Engineer: A leucine sits exposed on a helix of our target, a bacterial glutathione peroxidase, with charged and polar side chains around it. The binder is a nanobody.

The target sequence is MSVYDFTVKTIRGEEKSMADYKGKVLLIVNTASKCGFTPQYKELQELYDEYKDKGFEVLAFPCNQFGQQEPGSESEIERFCQLNYGVTFPLFAKVDVNGANAHPLFVYLTEKAPGILGTKAIKWNFTKFLVDKNGNVVGRFAPQTKPSELKQEIEKLLNV

The starting nanobody is EVQLVESGGGLVQPGGSLTLSCAASGFDGILDVMAWYRQAPGKKRELVAGILHDGIEQYMDSVKGRFTISRDNAKNSVYLQMNSLRAEDTAVYYCATIIPVRGVLERVWGQGTLVTVSS

How do they meet?

Analyst: Every structure and binding effect here is computed, and none is measured. Numbering runs sequentially along each chain, without an antibody scheme. That leucine is target Leu83, covered by Leu52 and Gln58 of the binder's CDR2 loop. The CDR3 loop lies along target Gly86 and Thr88, while the binder's framework Leu47 rests on target Asn84 and Tyr85.

Engineer: With the start as the working design, what about aspartate 32 to methionine and isoleucine 51 to valine?

Analyst: Asp32, in CDR1, only grazes target Gln82, and Ile51 brushes target Leu83. The pair is predicted to be strongly deleterious, with no reliable bound arrangement. Such faint contacts don't explain the loss.

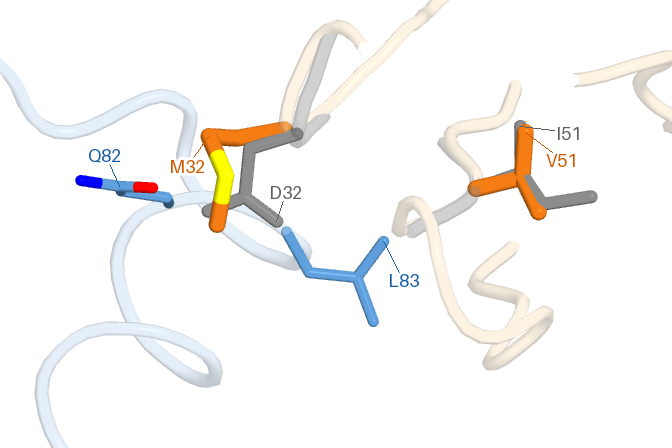
Aspartate 32 to methionine and isoleucine 51 to valine are overlaid on the earlier pose, with old side chains gray, new ones orange, and target Gln82 and Leu83 blue. Each close-up shows one of several predicted models, with close polar atoms joined by dashes; the text follows the consensus of the predictions, so the two can differ.

Engineer: And glutamate 57 to aspartate with arginine 107 to aspartate?

Analyst: Glu57 skims target Leu83, while Arg107 hydrogen-bonds to the backbone of target Gly86. This design is computed to be highly unfavorable, and its placement is uncertain. Aspartate cannot donate that bond, which may contribute.

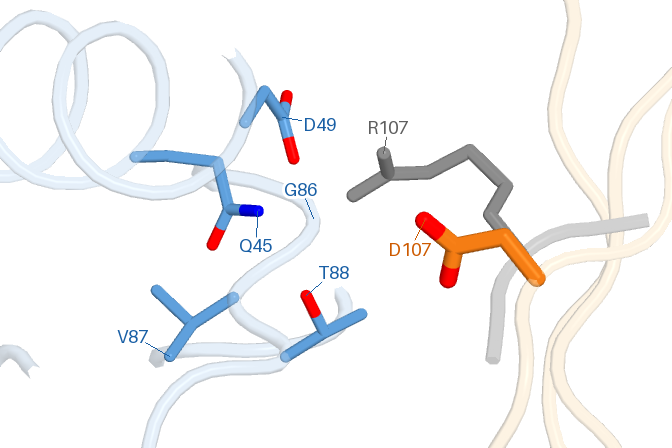
Arginine 107 to aspartate is overlaid on the earlier pose, near target Asp49 and Gly86.

Engineer: What about glutamine 58 to methionine with arginine 107 to glycine?

Analyst: Gln58 lies against target Leu83 and hydrogen-bonds to target Asn84, and Arg107 holds target Gly86. The edits are predicted to be severely deleterious, leaving no convincing complex. Removing hydrogen bonds from both loops is a plausible cause.

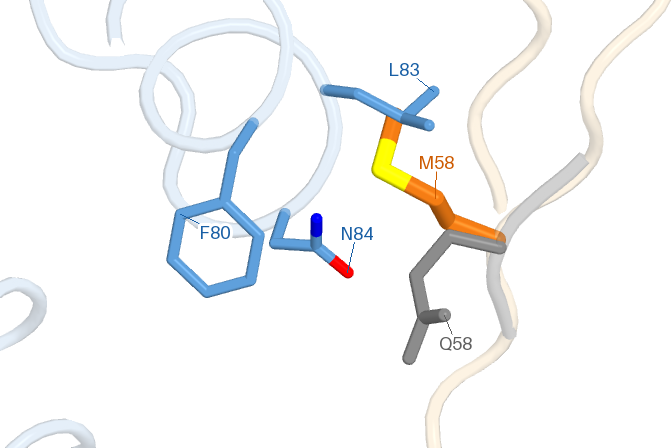
Glutamine 58 to methionine is set on the earlier pose, beside target Phe80, Leu83 and Asn84.

Engineer: How do aspartate 32 to glycine and leucine 52 to isoleucine fare?

Analyst: Asp32 hardly reaches target Gln82, whereas Leu52 sits against target Arg79 and Leu83. Together the edits are computed to be very unfavorable. No dependable pose emerges. Glycine might loosen CDR1, or isoleucine's branching near the backbone might fit poorly.

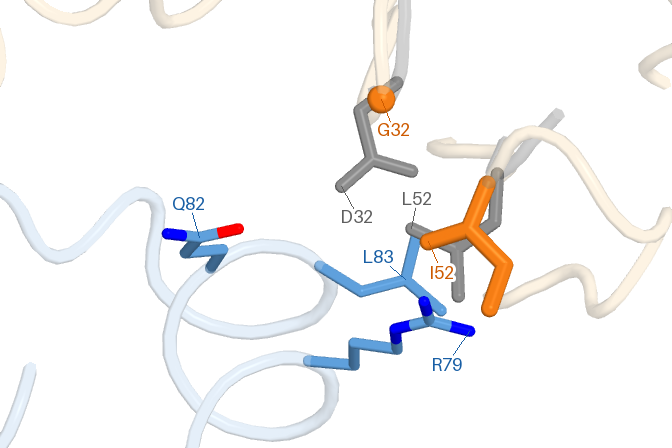
Leucine 52 to isoleucine and aspartate 32 to glycine appear with target Arg79, Gln82 and Leu83.

Engineer: Take isoleucine 56 to serine with isoleucine 98 to asparagine.

Analyst: Ile56 brushes target Arg79 and Leu83, and Ile98 covers target Gln82, Gly86 and Thr88. This is predicted to be strongly deleterious, and the nanobody finds no clear position. Both edits remove hydrophobic surface, which probably matters more at the closely packed position 98.

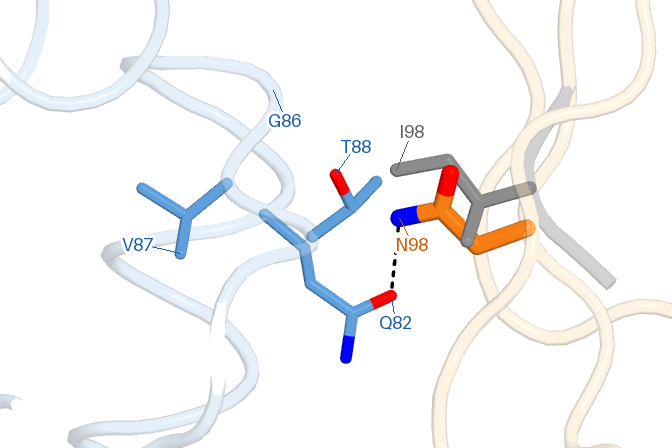
Isoleucine 98 to asparagine is shown with target Gln82, Gly86 and Thr88.

Engineer: What of valine 104 to tyrosine with arginine 107 to glutamate?

Analyst: Val104 just reaches target Tyr48, and Arg107 bonds to target Gly86. The combination is computed to be highly unfavorable, without a trustworthy pose. Target Asp49 nearby could repel the glutamate, though the bulky tyrosine may also interfere.

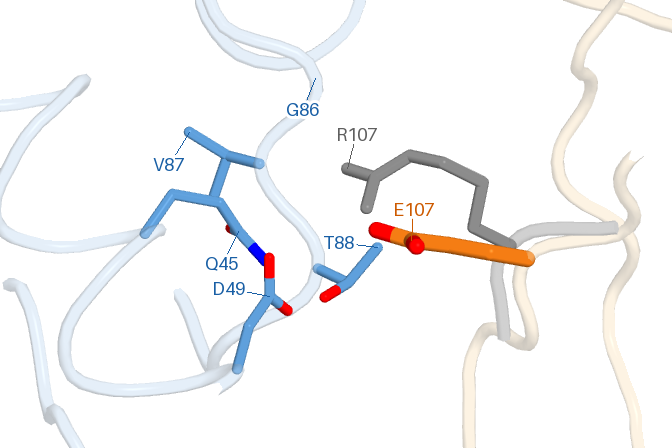
Arginine 107 to glutamate is laid onto the earlier pose, near target Gln45, Asp49 and Gly86.

Engineer: And glutamine 58 to serine with leucine 105 to lysine?

Analyst: Gln58 contacts target Leu83 and Asn84, while Leu105 rests on target Thr88. The pair is predicted to be strongly beneficial, and this becomes the working design. Ser58 keeps the Leu83 packing and the Asn84 hydrogen bond. Lys105 still lies on Thr88 and adds a salt bridge to target Glu78. That charge pair is a likely reason, although neither edit is isolated.

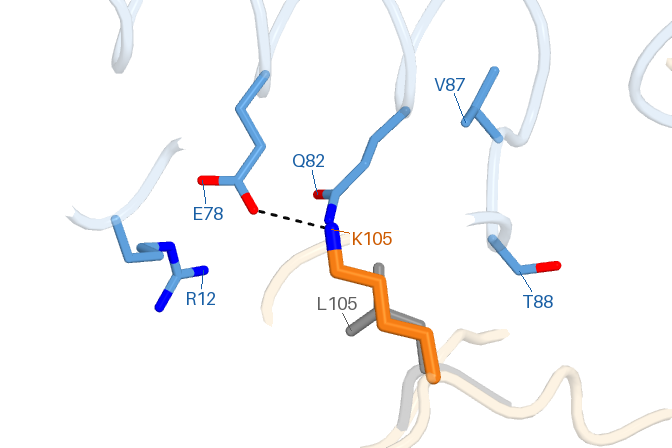
Leucine 105 to lysine appears with target Glu78, Gln82 and Thr88.

Engineer: From there, what do aspartate 32 to asparagine and serine 58 to aspartate do?

Analyst: Asp32 grazes target Gln82, and Ser58 meets target Leu83 and Asn84. The edits are computed to be very unfavorable, with no credible docking arrangement. Burying a charge beside that leucine could be costly.

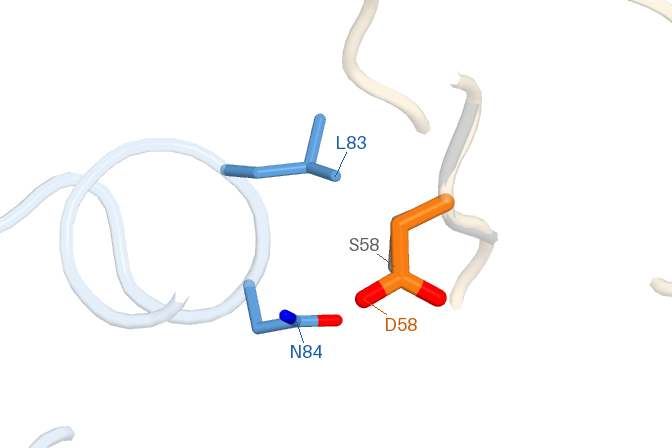
Serine 58 to aspartate is overlaid on the earlier pose, beside target Leu83 and Asn84.

Engineer: How about isoleucine 51 to leucine with isoleucine 98 to histidine?

Analyst: Ile51 skims target Leu83, and Ile98 here rests on target Gly86 and Thr88. This design is predicted to be severely deleterious. Leu51 stays peripheral, while His98 keeps both contacts and adds target Gln82. Binder Arg107 gains a salt bridge to target Asp49, and binder Lys105 meets Gln82 but nears the positive target Arg12. That repulsion or histidine's polarity may outweigh the added contacts.

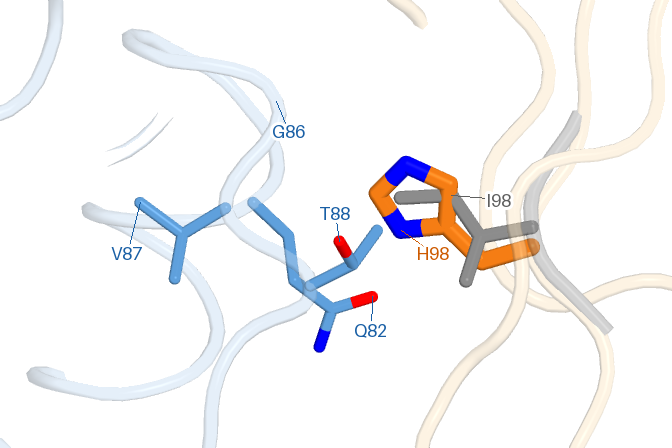
Isoleucine 98 to histidine is drawn with target Gln82, Gly86 and Thr88.

Engineer: Consider isoleucine 56 to lysine with glutamate 57 to threonine.

Analyst: Both old residues lightly touch target Leu83, and Ile56 also brushes target Arg79. The pair is predicted to be neutral, so the working design stays. Lys56 settles against Leu83 and Thr57 remains marginal, suggesting some tolerance at this edge.

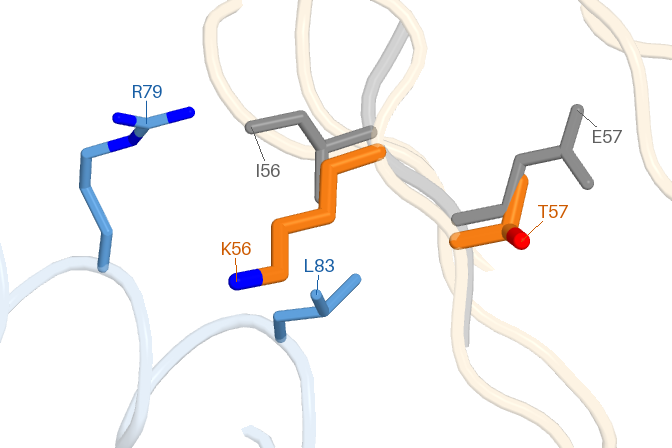
Isoleucine 56 to lysine and glutamate 57 to threonine appear beside target Arg79 and Leu83.

Engineer: What about aspartate 54 to tyrosine and isoleucine 56 to tyrosine?

Analyst: Asp54 forms a salt bridge with target Arg79, while Ile56 skims that arginine and target Leu83. The result is computed to be highly unfavorable. Tyr56 leans on Leu83, but Tyr54 scarcely meets Arg79. The extra packing probably cannot repay the lost charge pair.

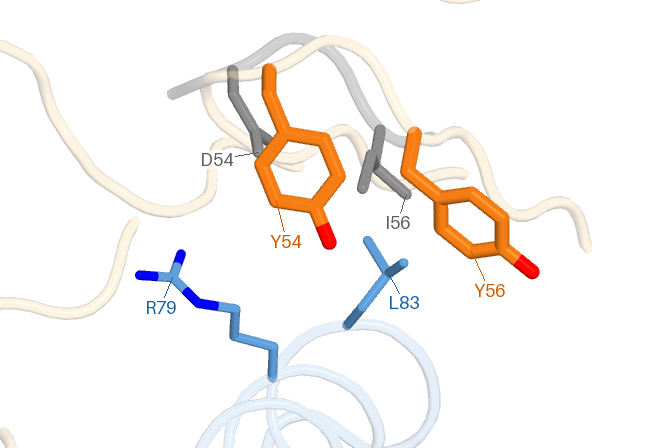
Aspartate 54 to tyrosine and isoleucine 56 to tyrosine are shown with target Arg79 and Leu83.

Engineer: And histidine 53 to serine with glutamate 57 to threonine?

Analyst: His53 grazes target Arg79, as Glu57 does target Leu83. These edits are predicted to be beneficial, and both enter the working design. Their own contacts stay faint, but binder Asp32 gains a salt bridge to Arg79, while binder Glu106 loses one to target Lys52. The smaller serine may let Asp32 approach the arginine, though threonine could share the credit.

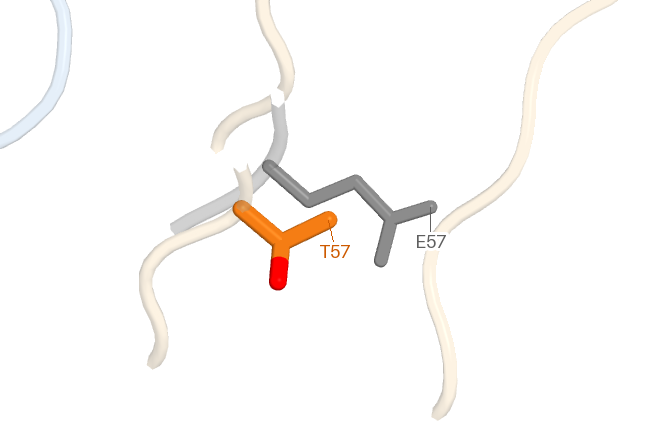
Glutamate 57 to threonine is shown, with no target residue close enough to draw.

Engineer: How do threonine 57 to methionine and lysine 105 to arginine compare?

Analyst: Thr57 brushes target Leu83, and Lys105 lies on target Glu78 and Thr88, pairing with the glutamate's charge. The edits are predicted to be neutral and aren't kept. Met57 remains peripheral. Arg105 retains the salt bridge, rests on target Gln82, Thr88 and Leu91, and hydrogen-bonds to the backbone of target Phe89. The shared positive charge seems to matter more than the extra reach.

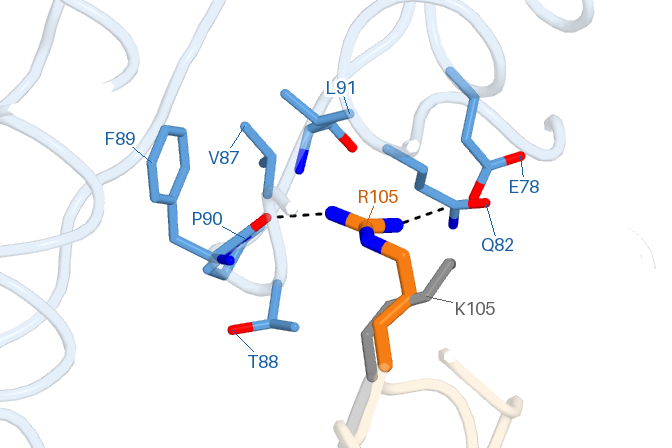
Lysine 105 to arginine appears with target Glu78, Gln82, Thr88, Phe89 and Leu91.

Engineer: What of valine 33 to threonine with leucine 52 to tyrosine?

Analyst: Val33 sits against target Gln82, and Leu52 against target Arg79 and Leu83. This design is computed to be unfavorable. Thr33 hydrogen-bonds to Gln82, Tyr52 keeps both contacts, and binder Ile56 closes onto Leu83. However, binder Asp32 switches its salt bridge from Arg79 to target Arg12, perhaps because the larger ring disturbs the fit.

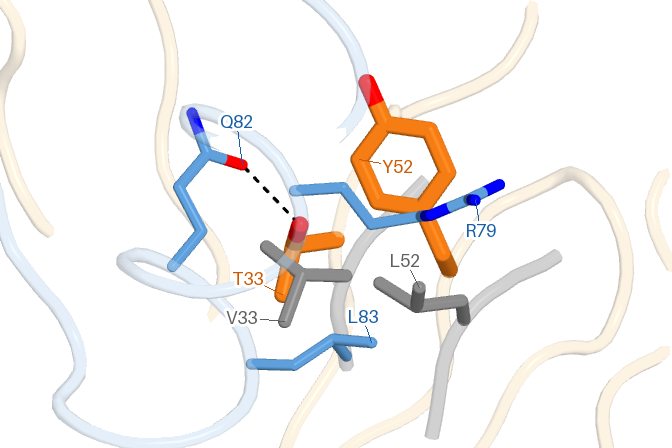
Valine 33 to threonine and leucine 52 to tyrosine are drawn with target Arg79, Gln82 and Leu83.

Engineer: Take isoleucine 98 to threonine with arginine 107 to histidine.

Analyst: Ile98 covers target Gln82, Gly86 and Thr88. Arg107 now pairs with target Asp49, bonds to Gly86 and rests on Thr88. The edits are predicted to be deleterious. Thr98 only grazes Thr88, and His107 keeps Gly86 and Thr88 but loses the salt bridge. Either loss could account for it.

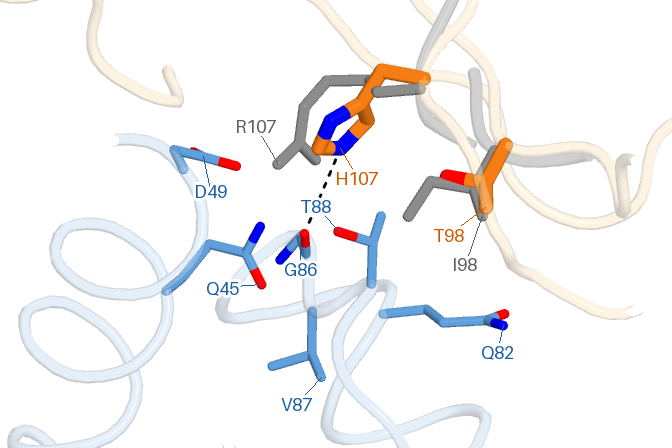
Isoleucine 98 to threonine and arginine 107 to histidine appear with target Asp49, Gln82, Gly86 and Thr88.

Engineer: And leucine 52 to isoleucine with lysine 105 to histidine?

Analyst: Leu52 touches target Arg79 and Leu83, and Lys105 engages target Glu78 and Thr88. The pair is computed to be unfavorable. Ile52 keeps the same partners. His105 stays on Thr88 and hydrogen-bonds to target Gln82, but it is short and mostly uncharged, and the missing Glu78 salt bridge is the likelier cost.

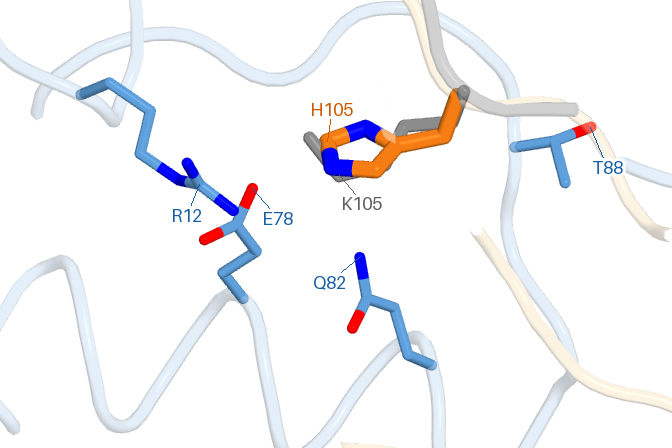
Lysine 105 to histidine is shown with target Glu78, Gln82 and Thr88.

Engineer: What about leucine 52 to tyrosine with isoleucine 98 to leucine?

Analyst: Leu52 spans target Arg79 and Leu83, while Ile98 spans target Gln82, Gly86 and Thr88. This is predicted to be strongly deleterious. Tyr52 retains only Arg79, and Leu98 only Gln82. Binder Val33 picks up Leu83, but binder Asp32 loses its Arg79 salt bridge and binder Arg107 leaves Thr88. The altered shapes apparently unsettle their neighbors too.

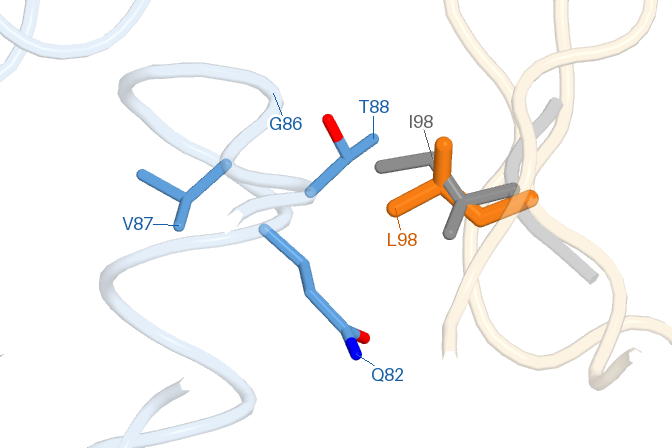
Isoleucine 98 to leucine is drawn with target Gln82, Gly86 and Thr88.

Engineer: How do valine 33 to glutamine and arginine 107 to serine fare?

Analyst: Val33 rests on target Gln82, and Arg107 links target Asp49, Gly86 and Thr88. The design is computed to be unfavorable. Gln33 still meets Gln82, but Ser107 merely brushes Thr88. Losing arginine's salt bridge and backbone bond probably explains the decline.

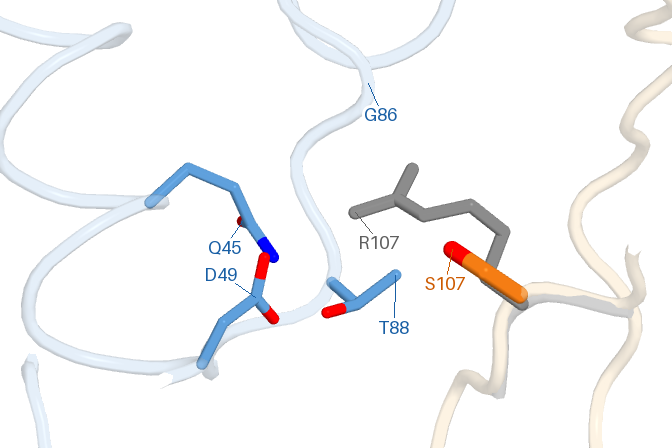
Arginine 107 to serine appears with target Asp49, Gly86 and Thr88.

Engineer: Which design ranks highest overall?

Analyst: The one combining histidine 53 to serine, glutamate 57 to threonine, glutamine 58 to serine and leucine 105 to lysine. Against the start, this set is predicted to be strongly beneficial, and its interface is modelled with confidence.

Its sequence is EVQLVESGGGLVQPGGSLTLSCAASGFDGILDVMAWYRQAPGKKRELVAGILSDGITSYMDSVKGRFTISRDNAKNSVYLQMNSLRAEDTAVYYCATIIPVRGVKERVWGQGTLVTVSS

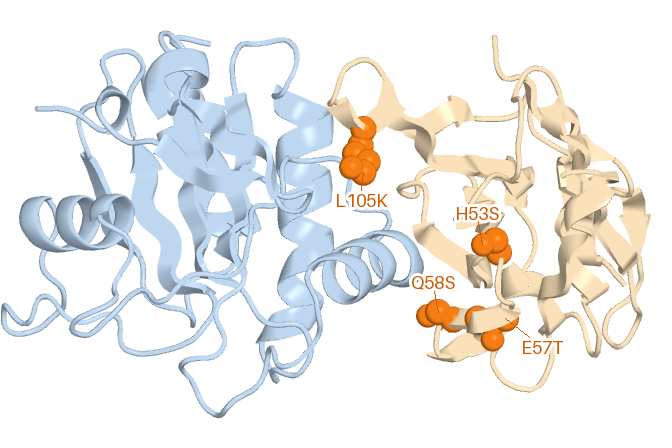
The whole final complex shows the target in pale blue and the binder in pale orange, with side chains that differ from the start as orange spheres.

Engineer: So what does this target want from a binder?

Analyst: The predictions favor a snug hydrophobic center ringed by complementary charges. In the center, binder Leu52 covers target Arg79 and Leu83, binder Ile98 covers target Gln82, Gly86 and Thr88, and binder Val33 and Leu47 add packing. Position 58 suits a small, uncharged hydrogen-bonding partner for target Asn84.

Around that, they favor acids at binder positions 32 and 54 facing target Arg79, lysine or arginine at 105 facing target Glu78, and arginine at 107 for target Asp49 and the Gly86 backbone. Binder Lys44 also pairs with target Glu46.

Because the edits come in pairs, each preference is an inference. Still, the predictions argue against replacing those charged residues with neutral or opposite ones, reshaping 52 or 98, or putting an acid at 58, even where an edit adds contacts.